# Reading side chains at a minibinder's interface with a DUF4145 protein

The target is a DUF4145 domain-containing protein from Bacillota, possibly just one domain of it.

Target sequence: MGLGLEFFQFDTCAYPKDERIILYELPKIVEQSYAEAVKCEKAKAYIACTVMVGRALEAVCKDFVPETKTIHHGLKKMNENGFVSEEILEWANELKYLRNHGAHASNIEISDKDSKDALDFLQAILEILYHLRPRFNDIKNRHSK

The site is mostly helical, mixing aromatic and aliphatic side chains with charged ones and a few loop residues. The binder has 63 residues and meets it with two helices.

Starting binder: YRMSEDDLAEAVYDSFDHLGRRVKARRREGRRRGESPEETRAAVREMHRQHFRAVRQVIRRNQ

Computed backbone of the complex, before any changes:
């Protein structure tokens, strides 16, 4: 059992009413794409939700890596520069895979669970990059002297 | 107030290092058991899912 799991107790909430509200500043394009993704998920438009999540990720990549050509290129650069962990990069690549196959007439189905996972992932990335990263970088600068 | 934002940020970032070790161990276990790559990927996806949800909940409770 890892120490990280002991810090992160699950809190089962039967009514997650405000979990999708963002309480910190985002670039406008990121915020708009996130808001559209939430609307799609609520309307049970699961394929559209994953497409909007992908758009939000692209906007994040372009914010951090302006020369971004693809989400994969941007996320890889962000990982190399220490902005995202390898585990975040792996999950984003899975989301890209699901979105691409959902956008084609393929036999891969995008489920309610896939849509919720995509939003949970996106929201976690946004919190890490736009809420916590500035604070963590400040800590590292003080300690790396 | 609760955990400071600096302590929270450090704990969240450290938790991803811990998750990485857990995932590597899970992949090693999957190879030892003879799991298909698809079975191991599904298990790892569940570990990621649980971790991301926990991170969001911890952050929200400290606001």

Every gain, loss or tie below is a computational estimate, as is every structure; nothing is measured. Each trial makes replacements in the reference, the best binder so far.

## Trial 1: V23I/A54K

Q: What does V23I/A54K do?

A: It is predicted to weaken binding. Binder Val23, in helix 1, rests against target Glu87, while binder Ala54, in helix 2, has no consistent partner. The variant cannot be placed reliably, so the cause is unclear.

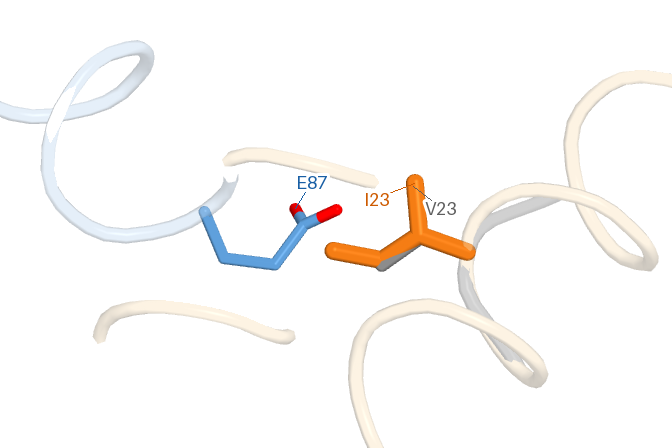
V23I near target Glu87, overlaid on the reference pose, with the old side chain gray, the new orange and the target blue. Dashes in these pictures mark polar contacts in a single prediction; the description keeps to bonds found in a majority of the models.

## Trial 2: A54G/Q63M

Q: How does A54G/Q63M fare?

A: It scores level with the reference, which stays. At the binder's tail, methionine gives up a hydrogen bond to target His131 but lies against both that residue and Leu23, perhaps an even trade. Binder Gly54 only grazes target Phe8.

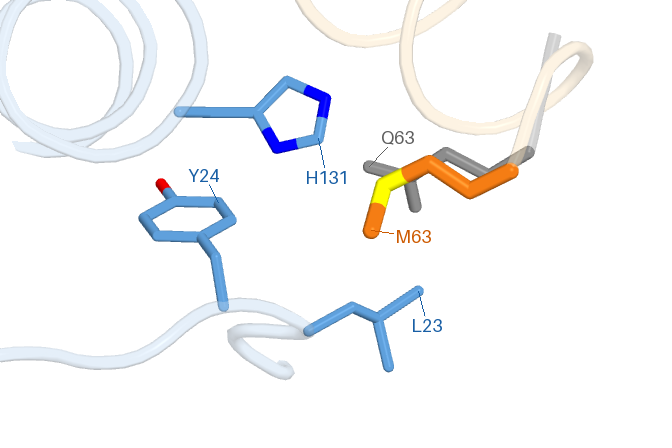
Q63M beside target Leu23, Tyr24 and His131.

## Trial 3: R22H/F52L

Q: What follows from R22H/F52L?

A: Predicted binding hardly changes, and neither is kept. Binder Leu52 still meets target Trp91, Phe121 and Ala124, suggesting that an aliphatic group can also cover this hydrophobic patch. Binder position 22 has no regular contact either way.

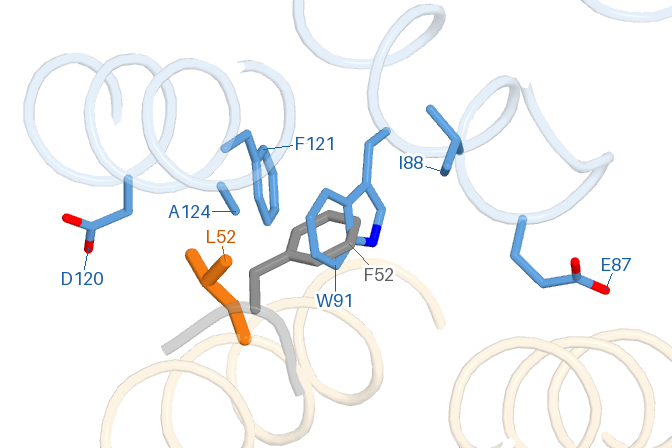
F52L among target Trp91, Phe121 and Ala124.

## Trial 4: D6E/Q57G

Q: Where does D6E/Q57G land?

A: About even, so the reference stands. Binder Glu6 touches target Arg135 but loses aspartate's salt bridge and approaches the target's similarly charged Asp138. Removing binder Gln57 sacrifices only a faint contact with target Phe10.

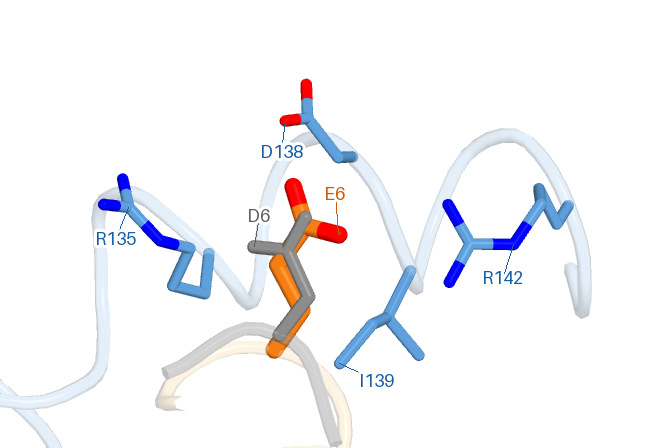
D6E near target Arg135 and Asp138.

## Trial 5: E5D/R53W

Q: And E5D/R53W?

A: The modelled interaction is much the same, and the pair is set aside. Binder Asp5, though shorter, preserves the salt bridge to target Arg135. Neither arginine nor tryptophan at binder position 53 steadily engages the target.

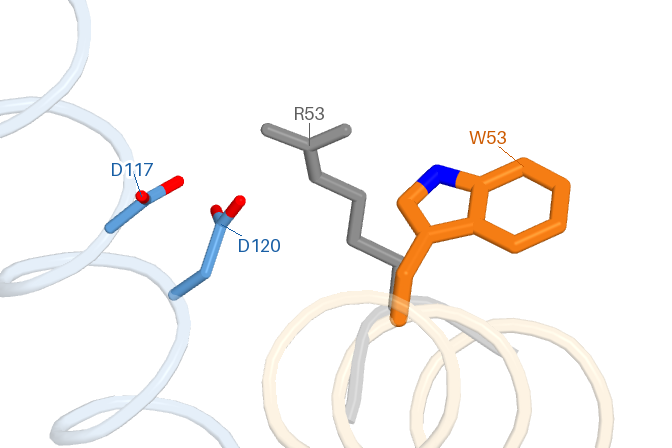
R53W with target Asp117 and Asp120.

## Trial 6: E10Q/R27F

Q: What happens with E10Q/R27F?

A: It scores below the reference. Binder Glu10 has no lasting contact, whereas binder Arg27 pairs with target Glu90. Phenylalanine cannot form that salt bridge, a plausible cause, though the variant's placement is uncertain.

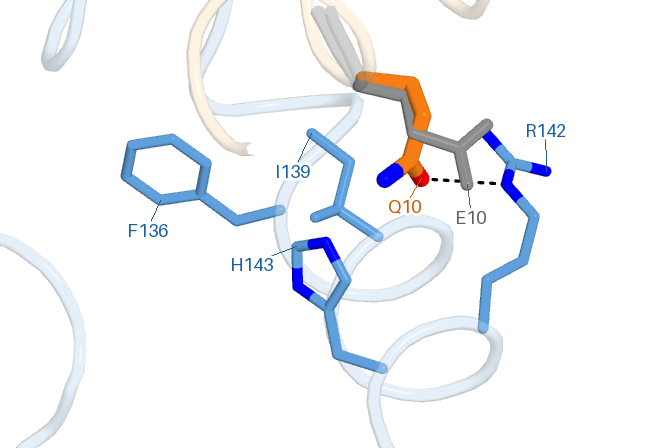
E10Q with target Phe136, Ile139 and Arg142.

## Trial 7: R56K/R60L

Q: How does R56K/R60L compare?

A: It roughly ties, leaving the reference in place. Binder Lys56 keeps a salt bridge to target Asp120 and shifts another from Glu19 to Asp18. Binder Leu60 leans on target Glu19 and Ile21 instead of hydrogen-bonding to their backbone.

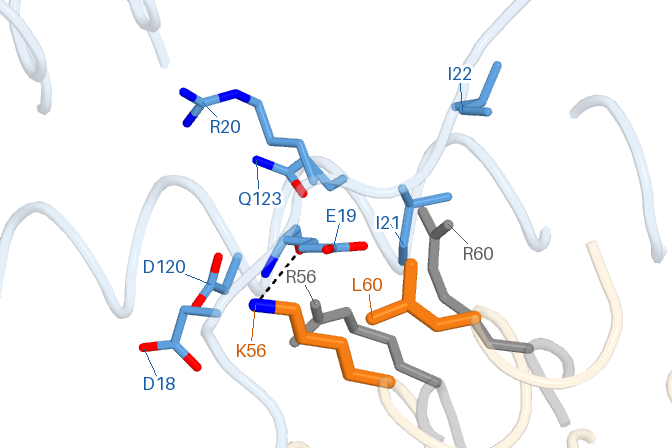
R56K/R60L near target Asp18, Glu19, Ile21 and Asp120.

## Trial 8: V23K/R56N

Q: What comes of V23K/R56N?

A: It is predicted to strengthen binding greatly and becomes the reference. Where valine merely touches target Glu87, binder Lys23 forms salt bridges with target Glu87 and Glu90. Binder Asn56 surrenders arginine's salt bridges but escapes the positive charge of target Arg20, and hydrogen-bonds to the target backbone at Asp120 and Ala124. Better charge matching at either position could explain the gain; neither replacement is tested alone.

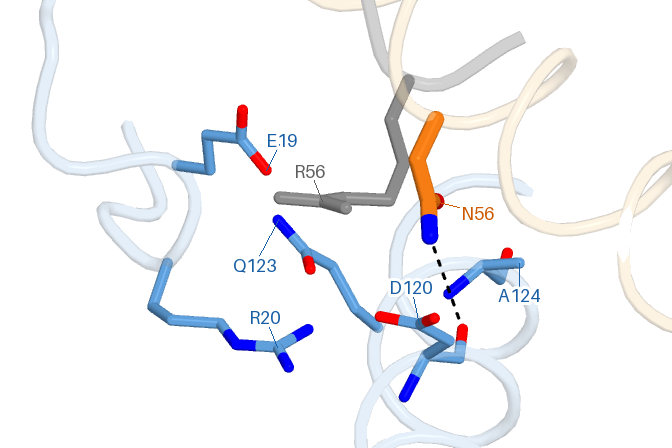
R56N with target Arg20, Asp120, Gln123 and Ala124.

## Trial 9: F16N/N56L

Q: What is the effect of F16N/N56L?

A: The modelled interaction gets much weaker. Binder Phe16 sits against target Glu87, Ile88 and Ile128, a surface asparagine scarcely reaches. Binder Leu56 stays in contact but cannot make asparagine's side-chain hydrogen bonds. Both losses may matter.

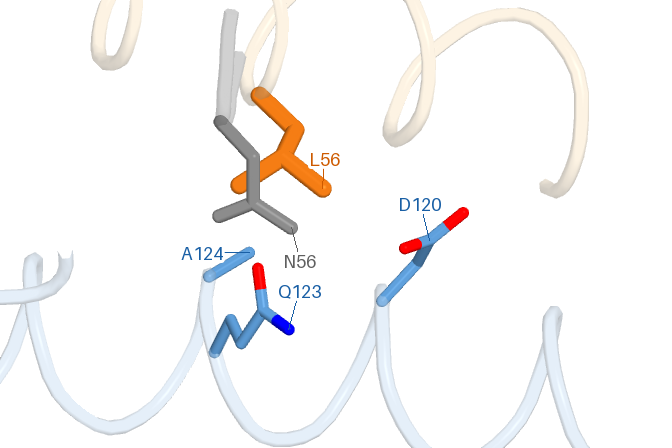
N56L beside target Asp120, Gln123 and Ala124.

## Trial 10: R53F/R60I

Q: What about R53F/R60I?

A: Predicted binding holds steady, and the reference remains. Binder Phe53 removes a positive charge near target Lys116 but makes little contact. Binder Ile60 exchanges a hydrogen bond for packing along the target loop from Glu19 to Ile21.

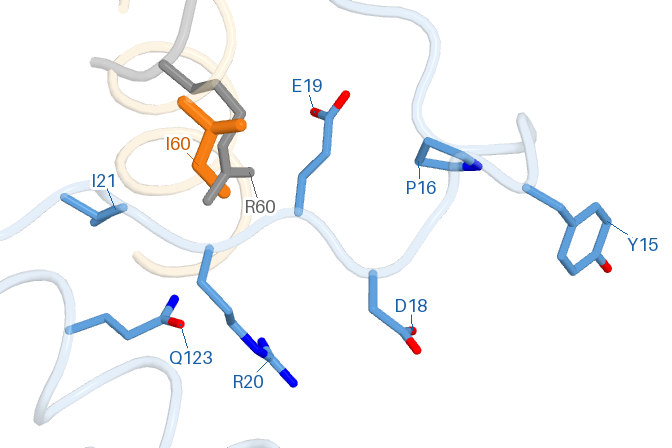
R60I alongside target Glu19, Arg20 and Ile21.

## Trial 11: A9V/R61F

Q: How does A9V/R61F turn out?

A: It scores below the reference. Binder Ala9 nestles against target Leu132 and Phe136. Valine also reaches target Arg135 and Ile139, yet binder Leu8, Val12 and Tyr13 lose contacts, so its bulk may displace helix 1. Binder position 61 remains unengaged.

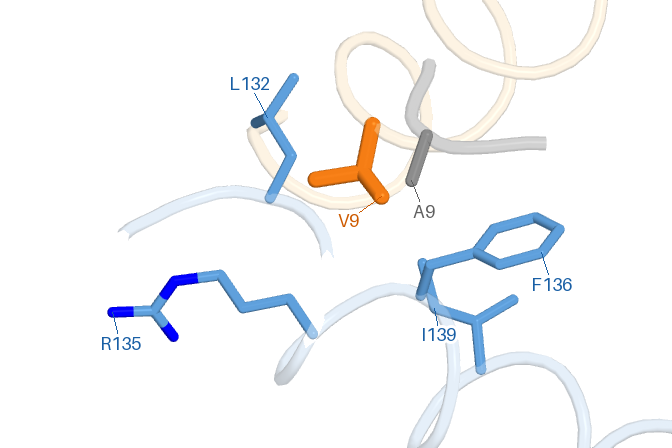
A9V among target Leu132, Arg135, Phe136 and Ile139.

## Trial 12: Y13F/H48F

Q: What does Y13F/H48F do?

A: The modelled interaction gets stronger, making this the reference. Binder Phe13 loses tyrosine's hydrogen bond to the backbone of target Ile128 but adds target Leu132 to its neighbours. Binder Phe48 likewise loses a bond to the backbone of target Glu87, and now touches target Glu90 as well as Glu87 and Trp91. Nonpolar packing seems to outweigh the lost bonds, though the credit cannot be divided.

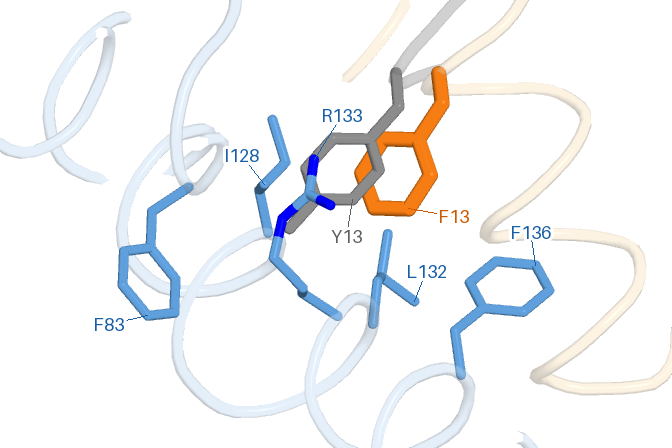
Y13F near target Ile128, Leu132, Arg133 and Phe136.

## Trial 13: K23H/R49Y

Q: Where does K23H/R49Y land?

A: Far below the reference. Binder Lys23 pairs with target Glu90, while binder Arg49 pairs with target Asp117 and lies on Trp91. No dependable arrangement emerges for the variant, but largely neutral rings would probably forfeit both salt bridges.

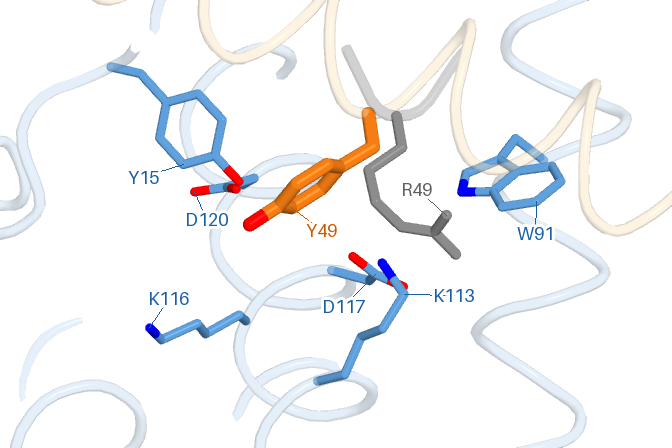
R49Y with target Trp91 and Asp117.

## Trial 14: A9E/F52Y

Q: How does A9E/F52Y fare?

A: It is predicted to weaken binding sharply. Binder Glu9 gains a salt bridge to target Arg133, but binder positions 9 and 13 both lose target Leu132 and Phe136. Binder Tyr52 loses target Ile88. Both replacements bring polar groups to hydrophobic surfaces, where shedding water is probably costly.

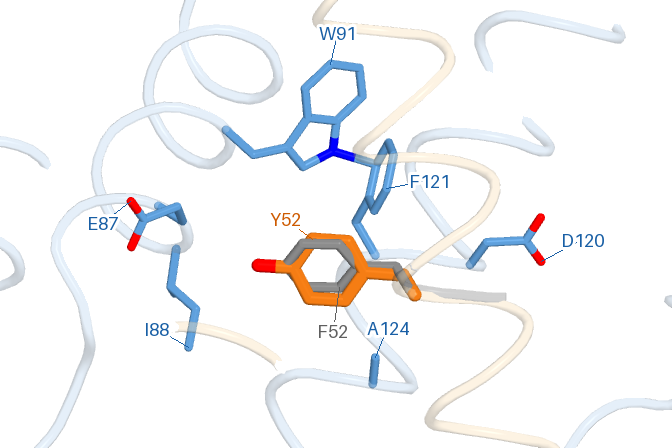
F52Y among target Ile88, Trp91, Phe121 and Ala124.

## Trial 15: D6F/R53D

Q: What follows from D6F/R53D?

A: Predicted binding is essentially unchanged, so neither carries forward. Binder Phe6 touches target Ile139, as aspartate does. Binder Asp53 forms a salt bridge with target Lys116 but sits near target Asp120, so attraction and repulsion may cancel.

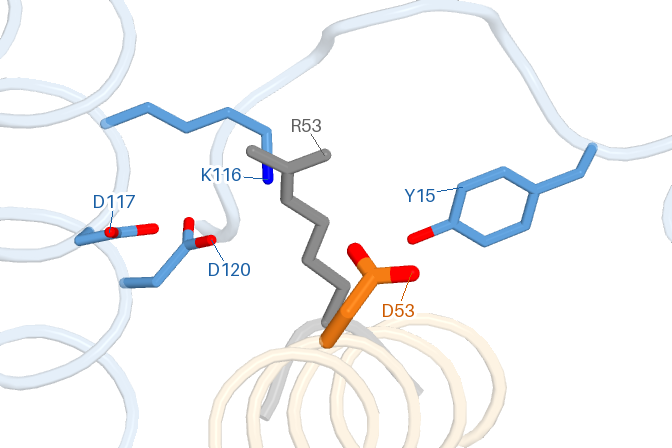
R53D near target Lys116 and Asp120.

## Trial 16: R45K/I59D

Q: And R45K/I59D?

A: The modelled interaction gets far weaker. Binder Arg45 rests on target Trp91 and pairs with Glu94; binder Ile59 contacts target Ile21 and Glu127. Lysine preserves the charge, whereas aspartate might repel that last glutamate. Without a trustworthy model of the variant, this remains conjecture.

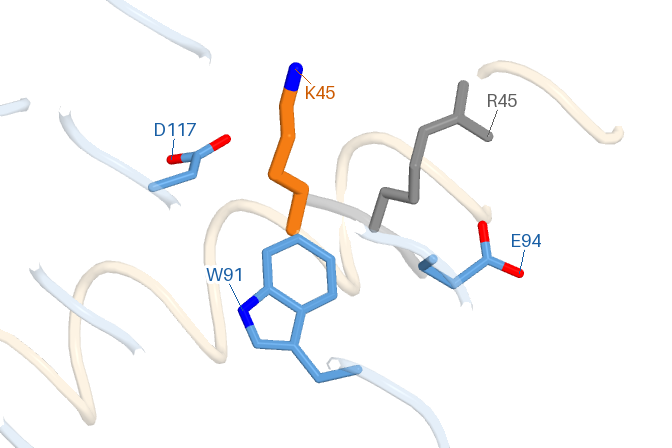
R45K overlaid on the reference pose, with target Trp91, Glu94 and Asp117.

## Trial 17: R22S/R49M

Q: What happens with R22S/R49M?

A: It scores far below the reference. Binder Arg22 has no steady partner, so suspicion falls on losing the salt bridge between binder Arg49 and target Asp117. That fits trial 13, although this variant's position is also unresolved.

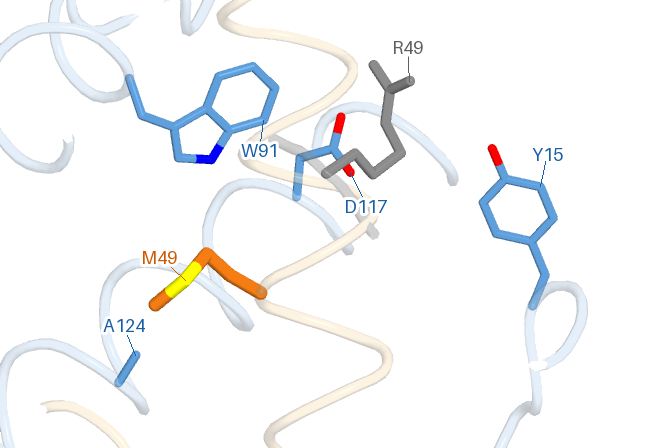
R49M overlaid on the reference pose, with target Trp91 and Asp117.

## What this target wants

The best design comes from trial 12. It carries Y13F/V23K/H48F/R56N and scores far above the start, with a confidently predicted interface.

Final binder: YRMSEDDLAEAVFDSFDHLGRRKKARRREGRRRGESPEETRAAVREMFRQHFRAVNQVIRRNQ

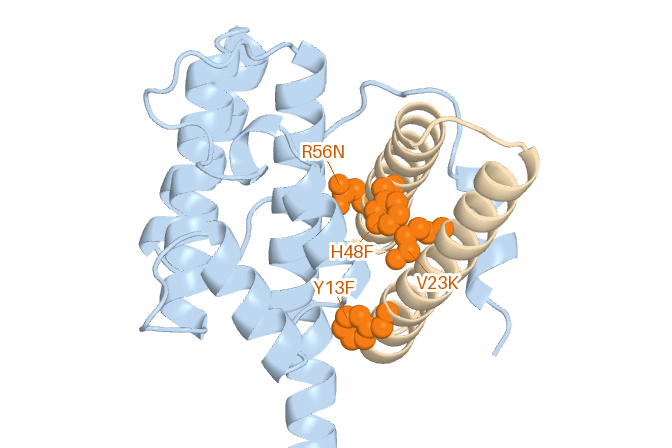
The final complex, with the target pale blue, the binder pale orange and replaced side chains as orange spheres.

The predictions favor a nonpolar face on binder helix 1: small Ala9 and aromatic Phe13 against target Leu132 and Phe136, and binder Phe16 against target Ile88 and Ile128. On helix 2, they favor binder Phe48 and Phe52 around target Trp91, with leucine tolerated at 52 in the starting design, and binder Ile59 beside target Ile21.

Around these, they favor positive binder residues facing target acids: Lys23 and Arg27 toward Glu90, Arg45 toward Glu94, and Arg49 toward Asp117. Binder Asn56 supplies a short, neutral link to the target backbone. Binder positions 6, 53 and 60 appear permissive.

Because replacements come in pairs, single-position lessons are inferences. The predictions argue against bulk or charge at binder position 9, polar groups at 16, 52 or 59, and removing the positive charge at 23, 27 or 49.